The target is a bacterial DUF488 domain-containing protein.

Target sequence: MPVKTFQIGSPRGSREGLRIGAVRFLPRGVRKQDYARRDLFDVWFPVLAPSRKLLRALKNKDFTAAVRKSFFARYKKEMLASTDAKQAIELLARLGKRTDISVGCYCADEHMCHRSVLHALIRRAARKRM

Starting minibinder: MPSKQRGYSLEEVKEIAREFAKKLGADRSPEMREAIDILAEDYYEGDASYYFRGQLILDLKFALEDGGMSEEQVREIVEEVIRELKERL

The predicted pose of the binder on its target:
């Protein structure tokens, strides 16, 4: 079963399974006990979110192709430089072979969001032999 | 580098946002007017640019839910106000 992606707040599709929110900041104005019921996520998982420093670099910037390419390269470096993030990615890769799970963030367009890079990292880890 | 200070004030951002929201009919309740001010504040802080916009729309959807606004309506208002702010600022 391949790991899927989702947008936080979108209606749940069939076979999304467990929704893992790979975001730095929690939604405003919603109680934590309501997150799953409100189609946000089942698990908040900031270890797989961009760092505050990286996000701060995006404030007030047009998200041009050049800025996006730099951001994605830096996000990938952050994930691969972190033992905790690498272990989390490995866990999700192996879980995705056994059950439905999905990883998500707030952006509407998957290709404009770090979740596309995270998804690729999980798929790569899933192809590795153990 | 620290975030650049914009060449405009928060009050200028709020004034433009409120003016345009009135044109859109998006100022009819206290909740709508507060939501427009939150949008202006996020814009001023650099938190309304494309990467952050999804969370802003979601947060405002919840703030306006009791007023009967759909997510589509909220997204449209947010996108149009941001477009106007970018054009005028």
């Amino acid at each position: 079963m391949p790991v899927k992606t989702f947008q936080i707040g979108s209606p749940r599709g069939s076979r999304e399974g467990l929704r893992i929110g790979a975001v730095r900041f929690l939604p405003r104005g919603v109680r934590k006990q309501d997150y799953a019921r409100r189609d946000l996520f089942d698990v908040w998982f900031p270890v797989l979110a961009p760092s505050r420093k990286l996000l701060r670099a995006l404030k007030n910037k047009d998200f041009t192709a050049a800025v996006r390419k730099s951001f994605f390269a830096r996000y990938k470096k952050e994930m691969l430089a972190s033992t905790d993030a690498k272990q989390a990615i490995e866990l999700l890769a192996r879980l995705g072979k056994r059950t439905d799970i999905s990883v998500g963030c707030y952006c509407a367009d998957e290709h404009m969001c770090h979740r596309s890079v995270l998804h690729a990292l999980i798929r790569r880890a899933a192809r590795k032999r153990m | 580098m620290p975030s650049k200070q914009r060449g405009y004030s928060l009050e200028e951002v709020k004034e433009i946002a409120r003016e345009f929201a009135k044109k859109l009919g998006a100022d009819r309740s206290p909740e709508m007017r507060e939501a427009i001010d939150i949008l202006a504040e996020d814009y001023y802080e650099g938190d309304a640019s494309y990467y952050f916009r999804g969370q802003l729309i979601l947060d405002l959807k919840f703030a306006l839910e009791d007023g009967g606004m759909s997510e589509e309506q909220v997204r449209e208002i947010v996108e149009e106000v941001i477009r106007e702010l970018k054009e005028r600022l």

Nothing was measured in a lab: every structure and outcome here is a computed prediction.

The predicted affinity conferred by Leu56→Phe + Phe62→Arg trailed far behind that of the starting binder, our baseline. On the binder's third helix, Leu56 had grazed the target's Arg28, and Phe62 had packed against the target's Val30, Arg38 and Leu40. This candidate could not be placed with confidence. A positive charge beside Arg38 may be unwelcome, but either substitution could have been responsible.

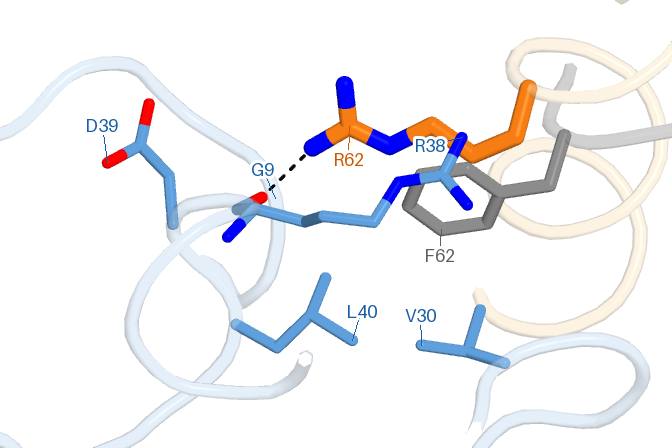
Phe62→Arg near the target's Val30, Arg38 and Leu40, with the old side chain gray, the new one orange and target residues blue. In every panel, a dashed line is a polar contact in that particular model; the discussion ignores those that don't recur across predictions.

Where Gln55→His + Phe62→Tyr were made, predicted affinity was roughly preserved. Like the glutamine, His55 hydrogen-bonded to the backbone of the target's Leu26 and packed on Tyr106, and it also reached Phe25. Tyr62 kept the phenylalanine's packing and added a hydrogen bond to the target's Arg38 backbone. With no clear gain, the baseline stayed.

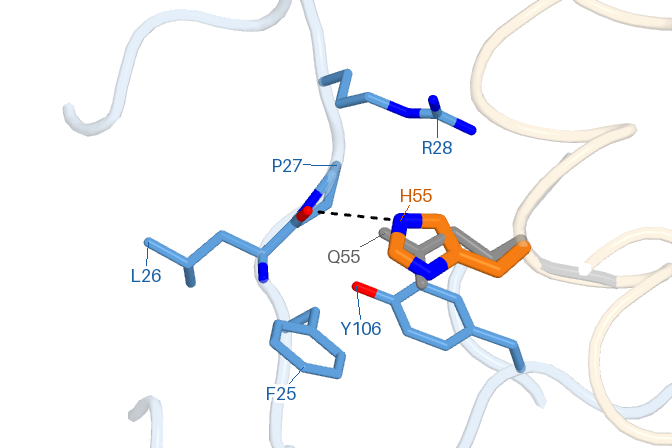
Gln55→His beside the target's Phe25, Leu26 and Tyr106.

With Leu56→Asp, the binder likely ranked far below the baseline. The model found no convincing bound arrangement. Since the leucine had hardly met the target, its hydrophobic side chain may instead support the binder's own fold, in a space that suits neither a charge nor, perhaps, a bulky ring.

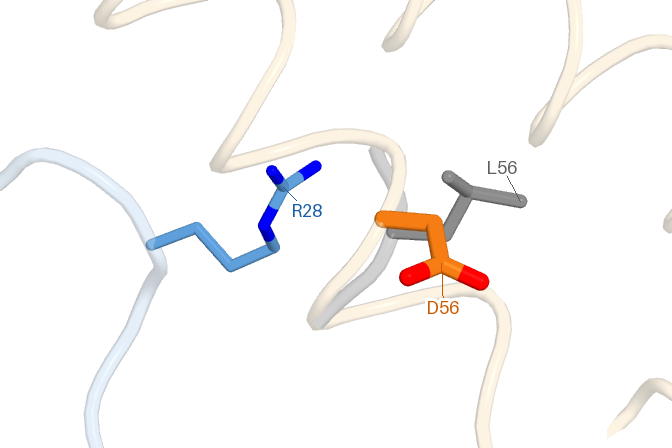
Leu56→Asp near the target's Arg28.

The computed affinity with Phe52→Trp fell short of the baseline's. Phe52, also on the third helix, had rested against the target's Leu55, Leu58 and Lys59. Tryptophan kept Leu55 and reached Phe25 but lost the other two, suggesting that the larger ring fitted differently. New packing elsewhere, including the binder's Pro2 on the target's Asn60, did not compensate.

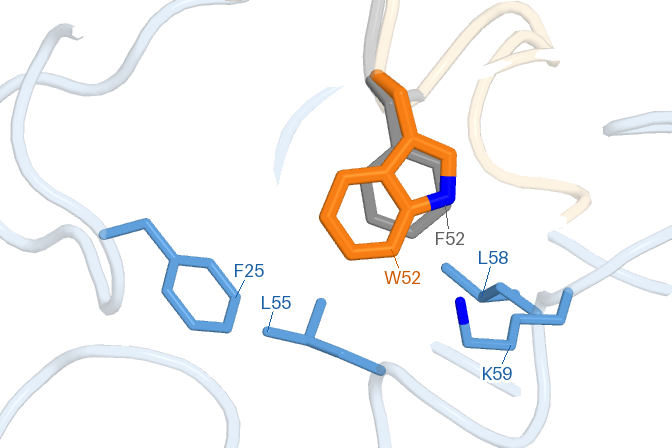
Phe52→Trp among the target's Phe25, Leu55, Leu58 and Lys59.

When Ser3→Gln + Phe62→Trp were introduced, predicted affinity dropped sharply. Binder position 3, in a loop, had no lasting target contact either way. Trp62 kept the target's Val30 and Arg38 but lost Leu40, and the binder's Glu65 lost its salt bridge to Arg38. The oversized ring is the likelier cause, though it was not tested alone.

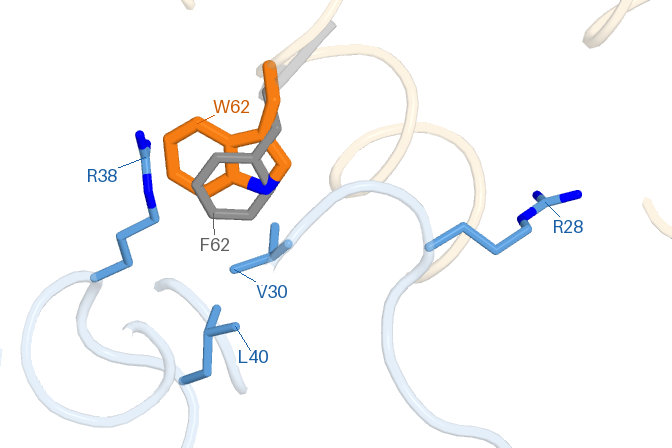
Phe62→Trp near the target's Val30, Arg38 and Leu40.

Glu71→Ala was expected to bind less well than the baseline. Neither side chain, on the binder's fourth helix, touched the target steadily, so the contacts don't explain the loss.

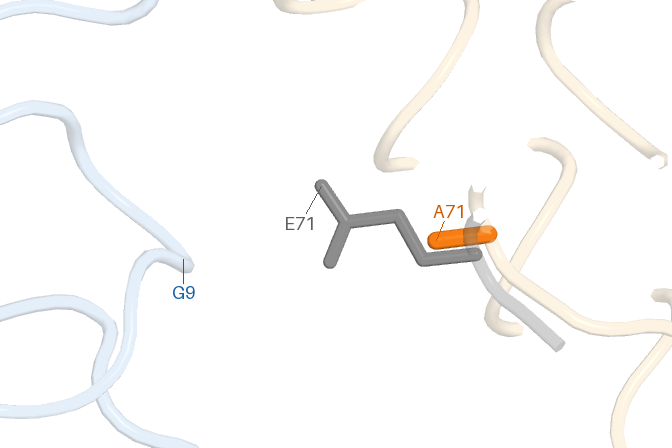
Glu71→Ala, with the target's Gly9.

The modelled affinity conferred by Phe52→Gln lay far below the baseline's. Glutamine only brushed the target's Leu55, and the binder's Glu65 again lost its salt bridge. Although the binder's Tyr51 gained a hydrogen bond to the target's His114 backbone, a flexible polar side chain seemed a poor replacement for a ring against leucines.

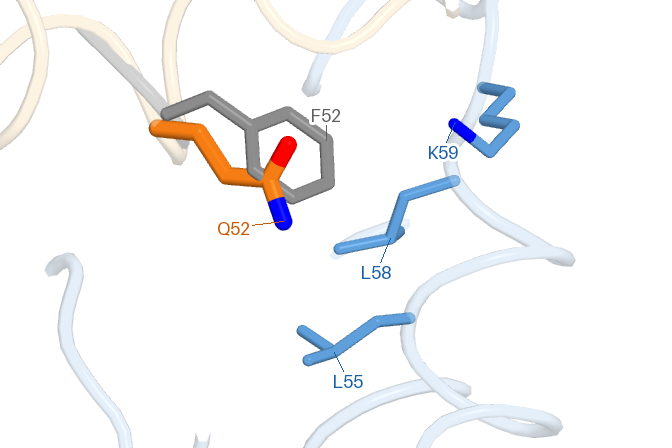
Phe52→Gln beside the target's Leu55, Leu58 and Lys59.

With Gly54→Tyr + Gln55→Val, predicted affinity plunged. No reliable complex emerged. The binder's Gly54 had just grazed the target's Tyr106, where a large ring might not fit, and valine cannot make Gln55's side-chain hydrogen bonds. Either change could have done the damage.

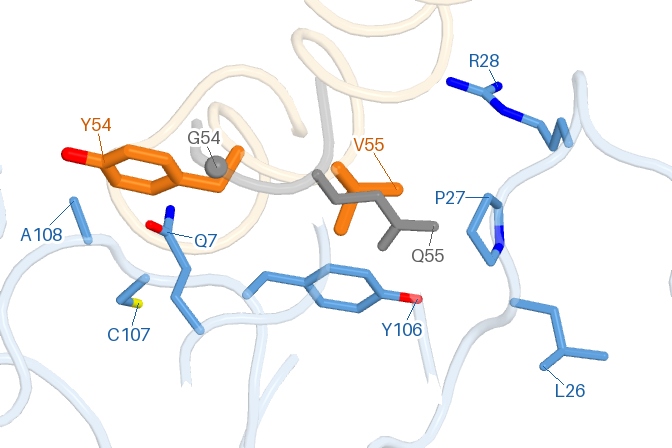
Gly54→Tyr and Gln55→Val near the target's Leu26 and Tyr106.

With Phe52→His, the binder likely ranked below the baseline. The smaller, more polar ring made only glancing contact with the target's Leu55 and Leu58. Together, the three replacements suggested that this patch prefers both the size and the hydrophobicity of phenylalanine.

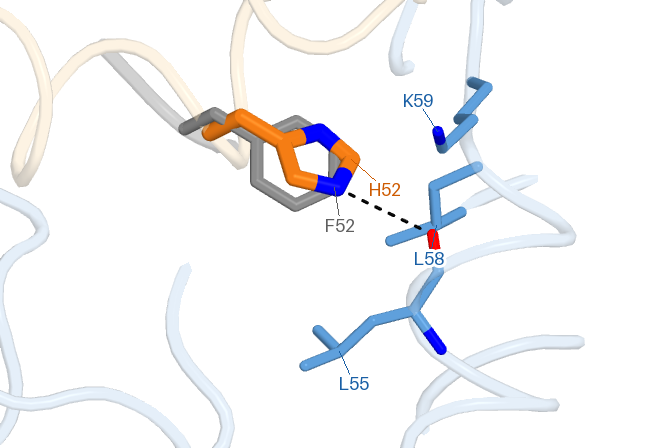
Phe52→His beside the target's Leu55, Leu58 and Lys59.

The predicted affinity from Lys61→Gln + Lys86→Gln trailed the baseline's. The binder's Lys61 had lightly touched the target's Gly9, while Lys86, on the fourth helix, had formed a salt bridge with the target's Asp62. Neither glutamine held a contact. Removing two positive charges may have mattered, but their effects could not be separated.

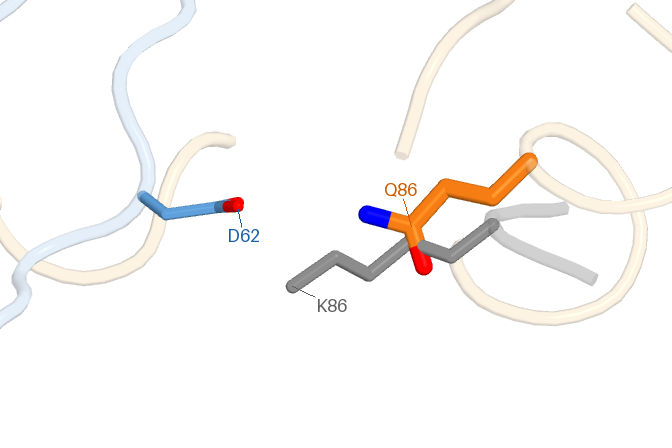
Lys86→Gln near the target's Asp62.

Where Gln5→Glu + Asp47→Asn were made, predicted affinity climbed. Both sit in binder loops, and position 5 made no steady target contact before or after. Asn47 gave up the aspartate's salt bridge to the target's Lys59, while the binder's Tyr50 gained packing on the target's Cys107 and a hydrogen bond to the Asp109 backbone. The start of the third helix may have settled more snugly, though neither substitution can take sole credit. This candidate became the baseline.

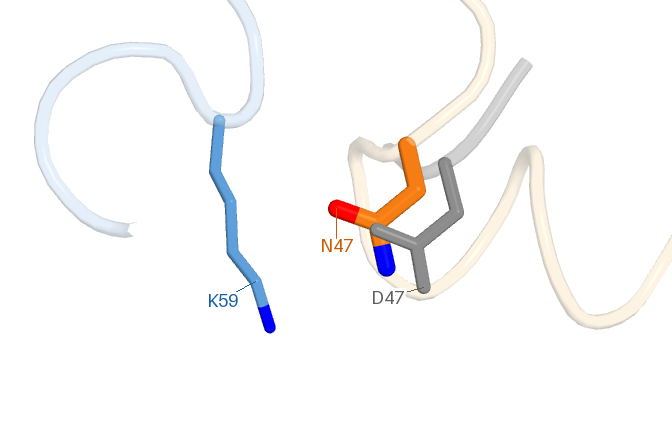
Asp47→Asn near the target's Lys59.

With Asp42→Gln + Lys86→His, the binder likely ranked alongside the new baseline. Asp42, on the second helix, lost its salt bridge to the target's Arg28, and position 86 lost its bridge to Asp62. The binder's Tyr51 picked up the target's Cys107 as Tyr50 let go of Phe63. Both bridges looked dispensable here, but the substitutions were not kept.

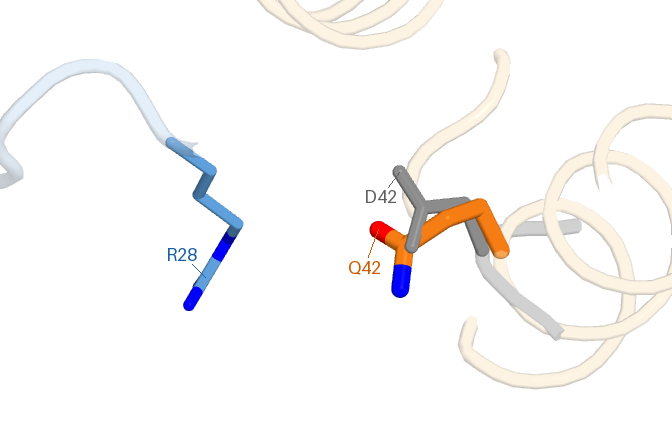
Asp42→Gln near the target's Arg28.

The computed affinity conferred by Asp59→Glu exceeded the baseline's. On the third helix, the aspartate had engaged the target's Arg28 through a salt bridge, packing and a backbone hydrogen bond. Glutamate kept all of these and also packed on Pro27. Its extra methylene probably let it lie along this target loop while still pairing with the arginine. Glu59 joined Glu5 and Asn47 in the baseline.

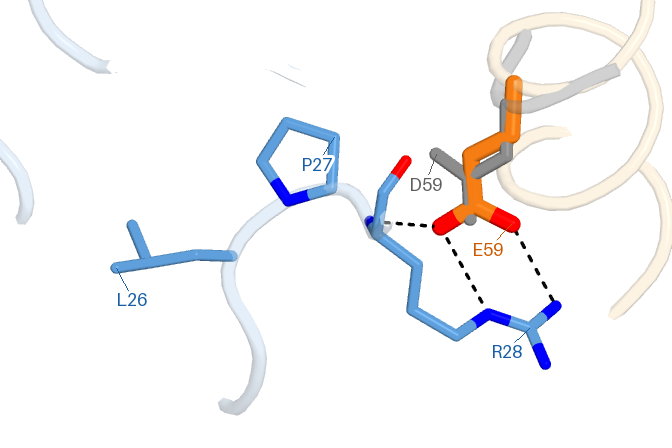
Asp59→Glu beside the target's Leu26, Pro27 and Arg28.

When Gly46→Asn + Leu58→Tyr were introduced, predicted affinity fell steeply. The binder's loop residue Gly46 had shared a backbone hydrogen bond with the target's Asn60, which asparagine lost. Binder Tyr58 kept the leucine's packing on the target's Leu40 and Tyr106, spread to Ile8, Gly9, Pro27 and Arg38, and hydrogen-bonded to the Arg38 backbone. Yet the binder's Tyr50 lost its Cys107 and Asp109 contacts, and Phe62 lost Val30. The bulkier ring or the altered loop may have unseated the helix.

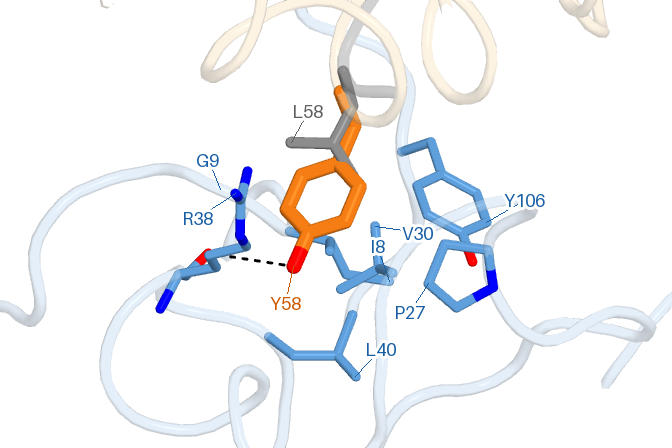
Leu58→Tyr among the target's Ile8, Pro27, Arg38, Leu40 and Tyr106.

With Glu65→Asp, the binder was predicted to rank below the baseline. The salt bridge from the third helix to the target's Arg38 survived, so the contacts offer no clear explanation. The shorter side chain may have reached it less comfortably, and aspartate is generally less suited to helices.

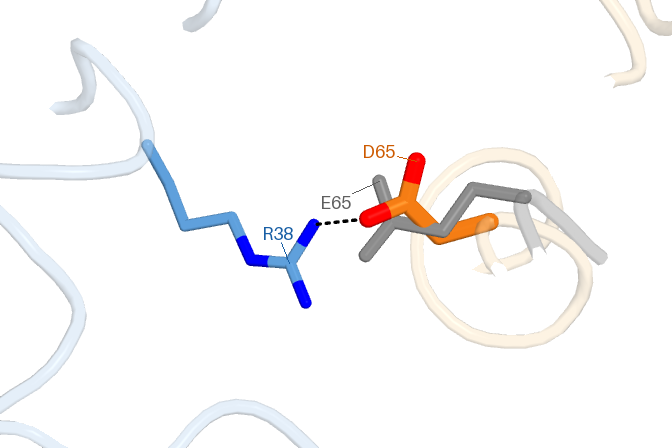
Glu65→Asp near the target's Arg38.

The predicted affinity with Gly67→Thr about equalled the baseline's. Neither residue, on the third helix, made steady contact with the target. The binder's Phe52 picked up packing on the target's Leu55 without evident benefit, and the baseline was unchanged.

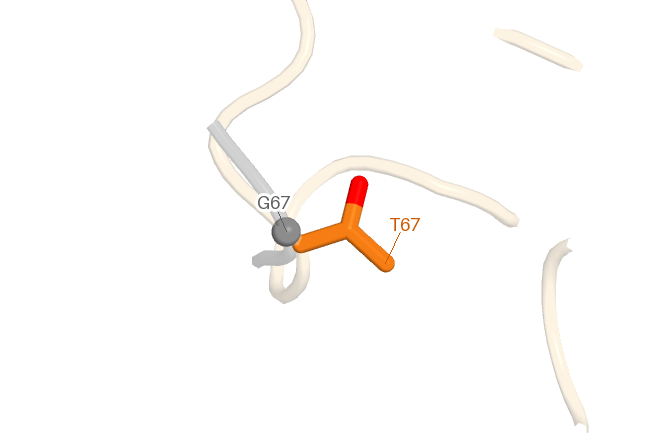
Gly67→Thr, with no target residue close enough to draw.

Where Glu31→Arg + Glu59→Asp were made, modelled affinity slipped. Position 31, on the binder's second helix, stayed off the target. Asp59 held the target's Arg28 but lost Pro27, and the binder's Tyr50 lost Cys107, while Ser49 gained a hydrogen bond to the target's Lys61 backbone. This fitted the earlier preference for glutamate, although the charge reversal may have contributed.

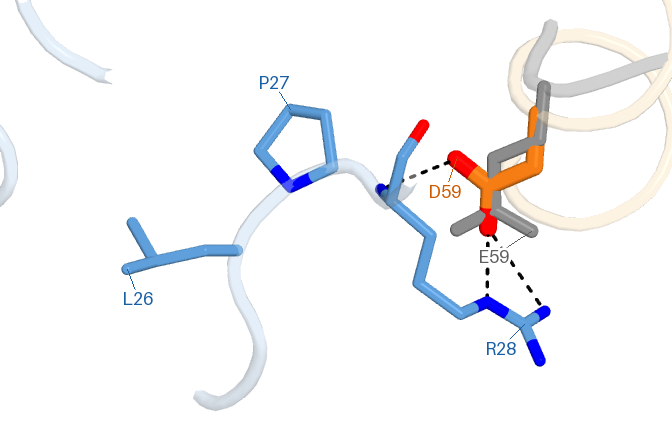
Glu59→Asp beside the target's Leu26, Pro27 and Arg28.

With Phe20→Gln + Glu59→Asp, the binder likely ranked far below the baseline. Asp59 again lost the target's Pro27. Position 20, on the binder's first helix, had no steady target contact in either form, so the steeper fall may reflect losing a hydrophobic residue that supports the fold.

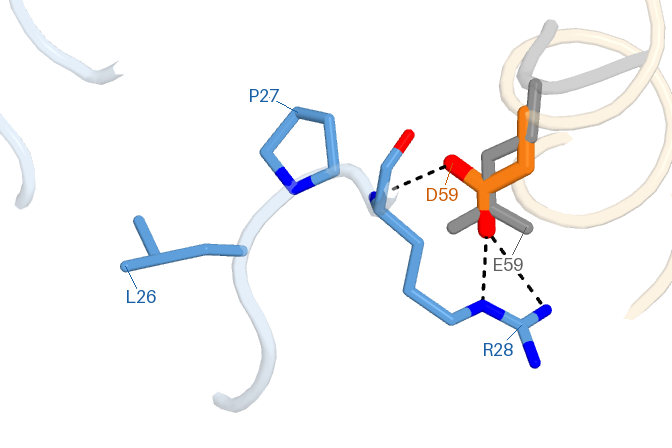
Glu59→Asp with the target's Pro27 and Arg28.

The best design overall carried Gln5→Glu + Asp47→Asn + Asp59→Glu. It was predicted to bind far better than the starting binder, with a confidently modelled interface.

Final sequence: MPSKERGYSLEEVKEIAREFAKKLGADRSPEMREAIDILAEDYYEGNASYYFRGQLILELKFALEDGGMSEEQVREIVEEVIRELKERL

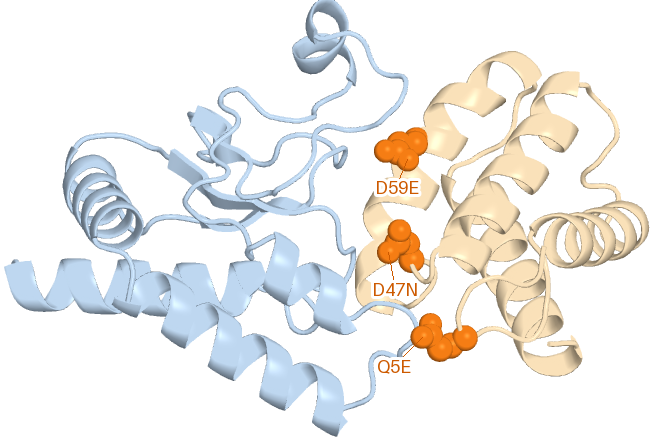
The whole final complex, with the target pale blue, the binder pale orange and side chains that differ from the start as orange spheres.

Against this target, the predictions favor an interface carried by the binder's third helix, starting with a cluster of aromatic rings. Tyr50 lay on the target's Phe63, Cys107 and Met112 and hydrogen-bonded to the Asp109 backbone. Tyr51 packed on the target's Leu55, Leu58, Phe63 and Phe71 and hydrogen-bonded to His114. Neither was varied. Position 52, against the target's Leu58, preferred phenylalanine to anything larger or more polar that was tried.

Further along, the predictions favor a hydrogen-bond donor at binder position 55 for the target's Leu26 backbone, leucine at 58 against Leu40 and Tyr106, and phenylalanine or tyrosine at 62 against Val30, Arg38 and Leu40. At binder positions 59 and 65, facing the target's Arg28 and Arg38 respectively, glutamate beat aspartate. The salt bridges from binder positions 42, 47 and 86 appeared negotiable.

The predictions argue against a charge at binder position 56 and, on the less certain evidence of paired substitutions, against bulky rings at 54, 56 and 58, arginine or tryptophan at 62, and replacing Gly46. They also favor leaving the binder's Phe20 and Glu71 alone, although neither held a steady contact with the target.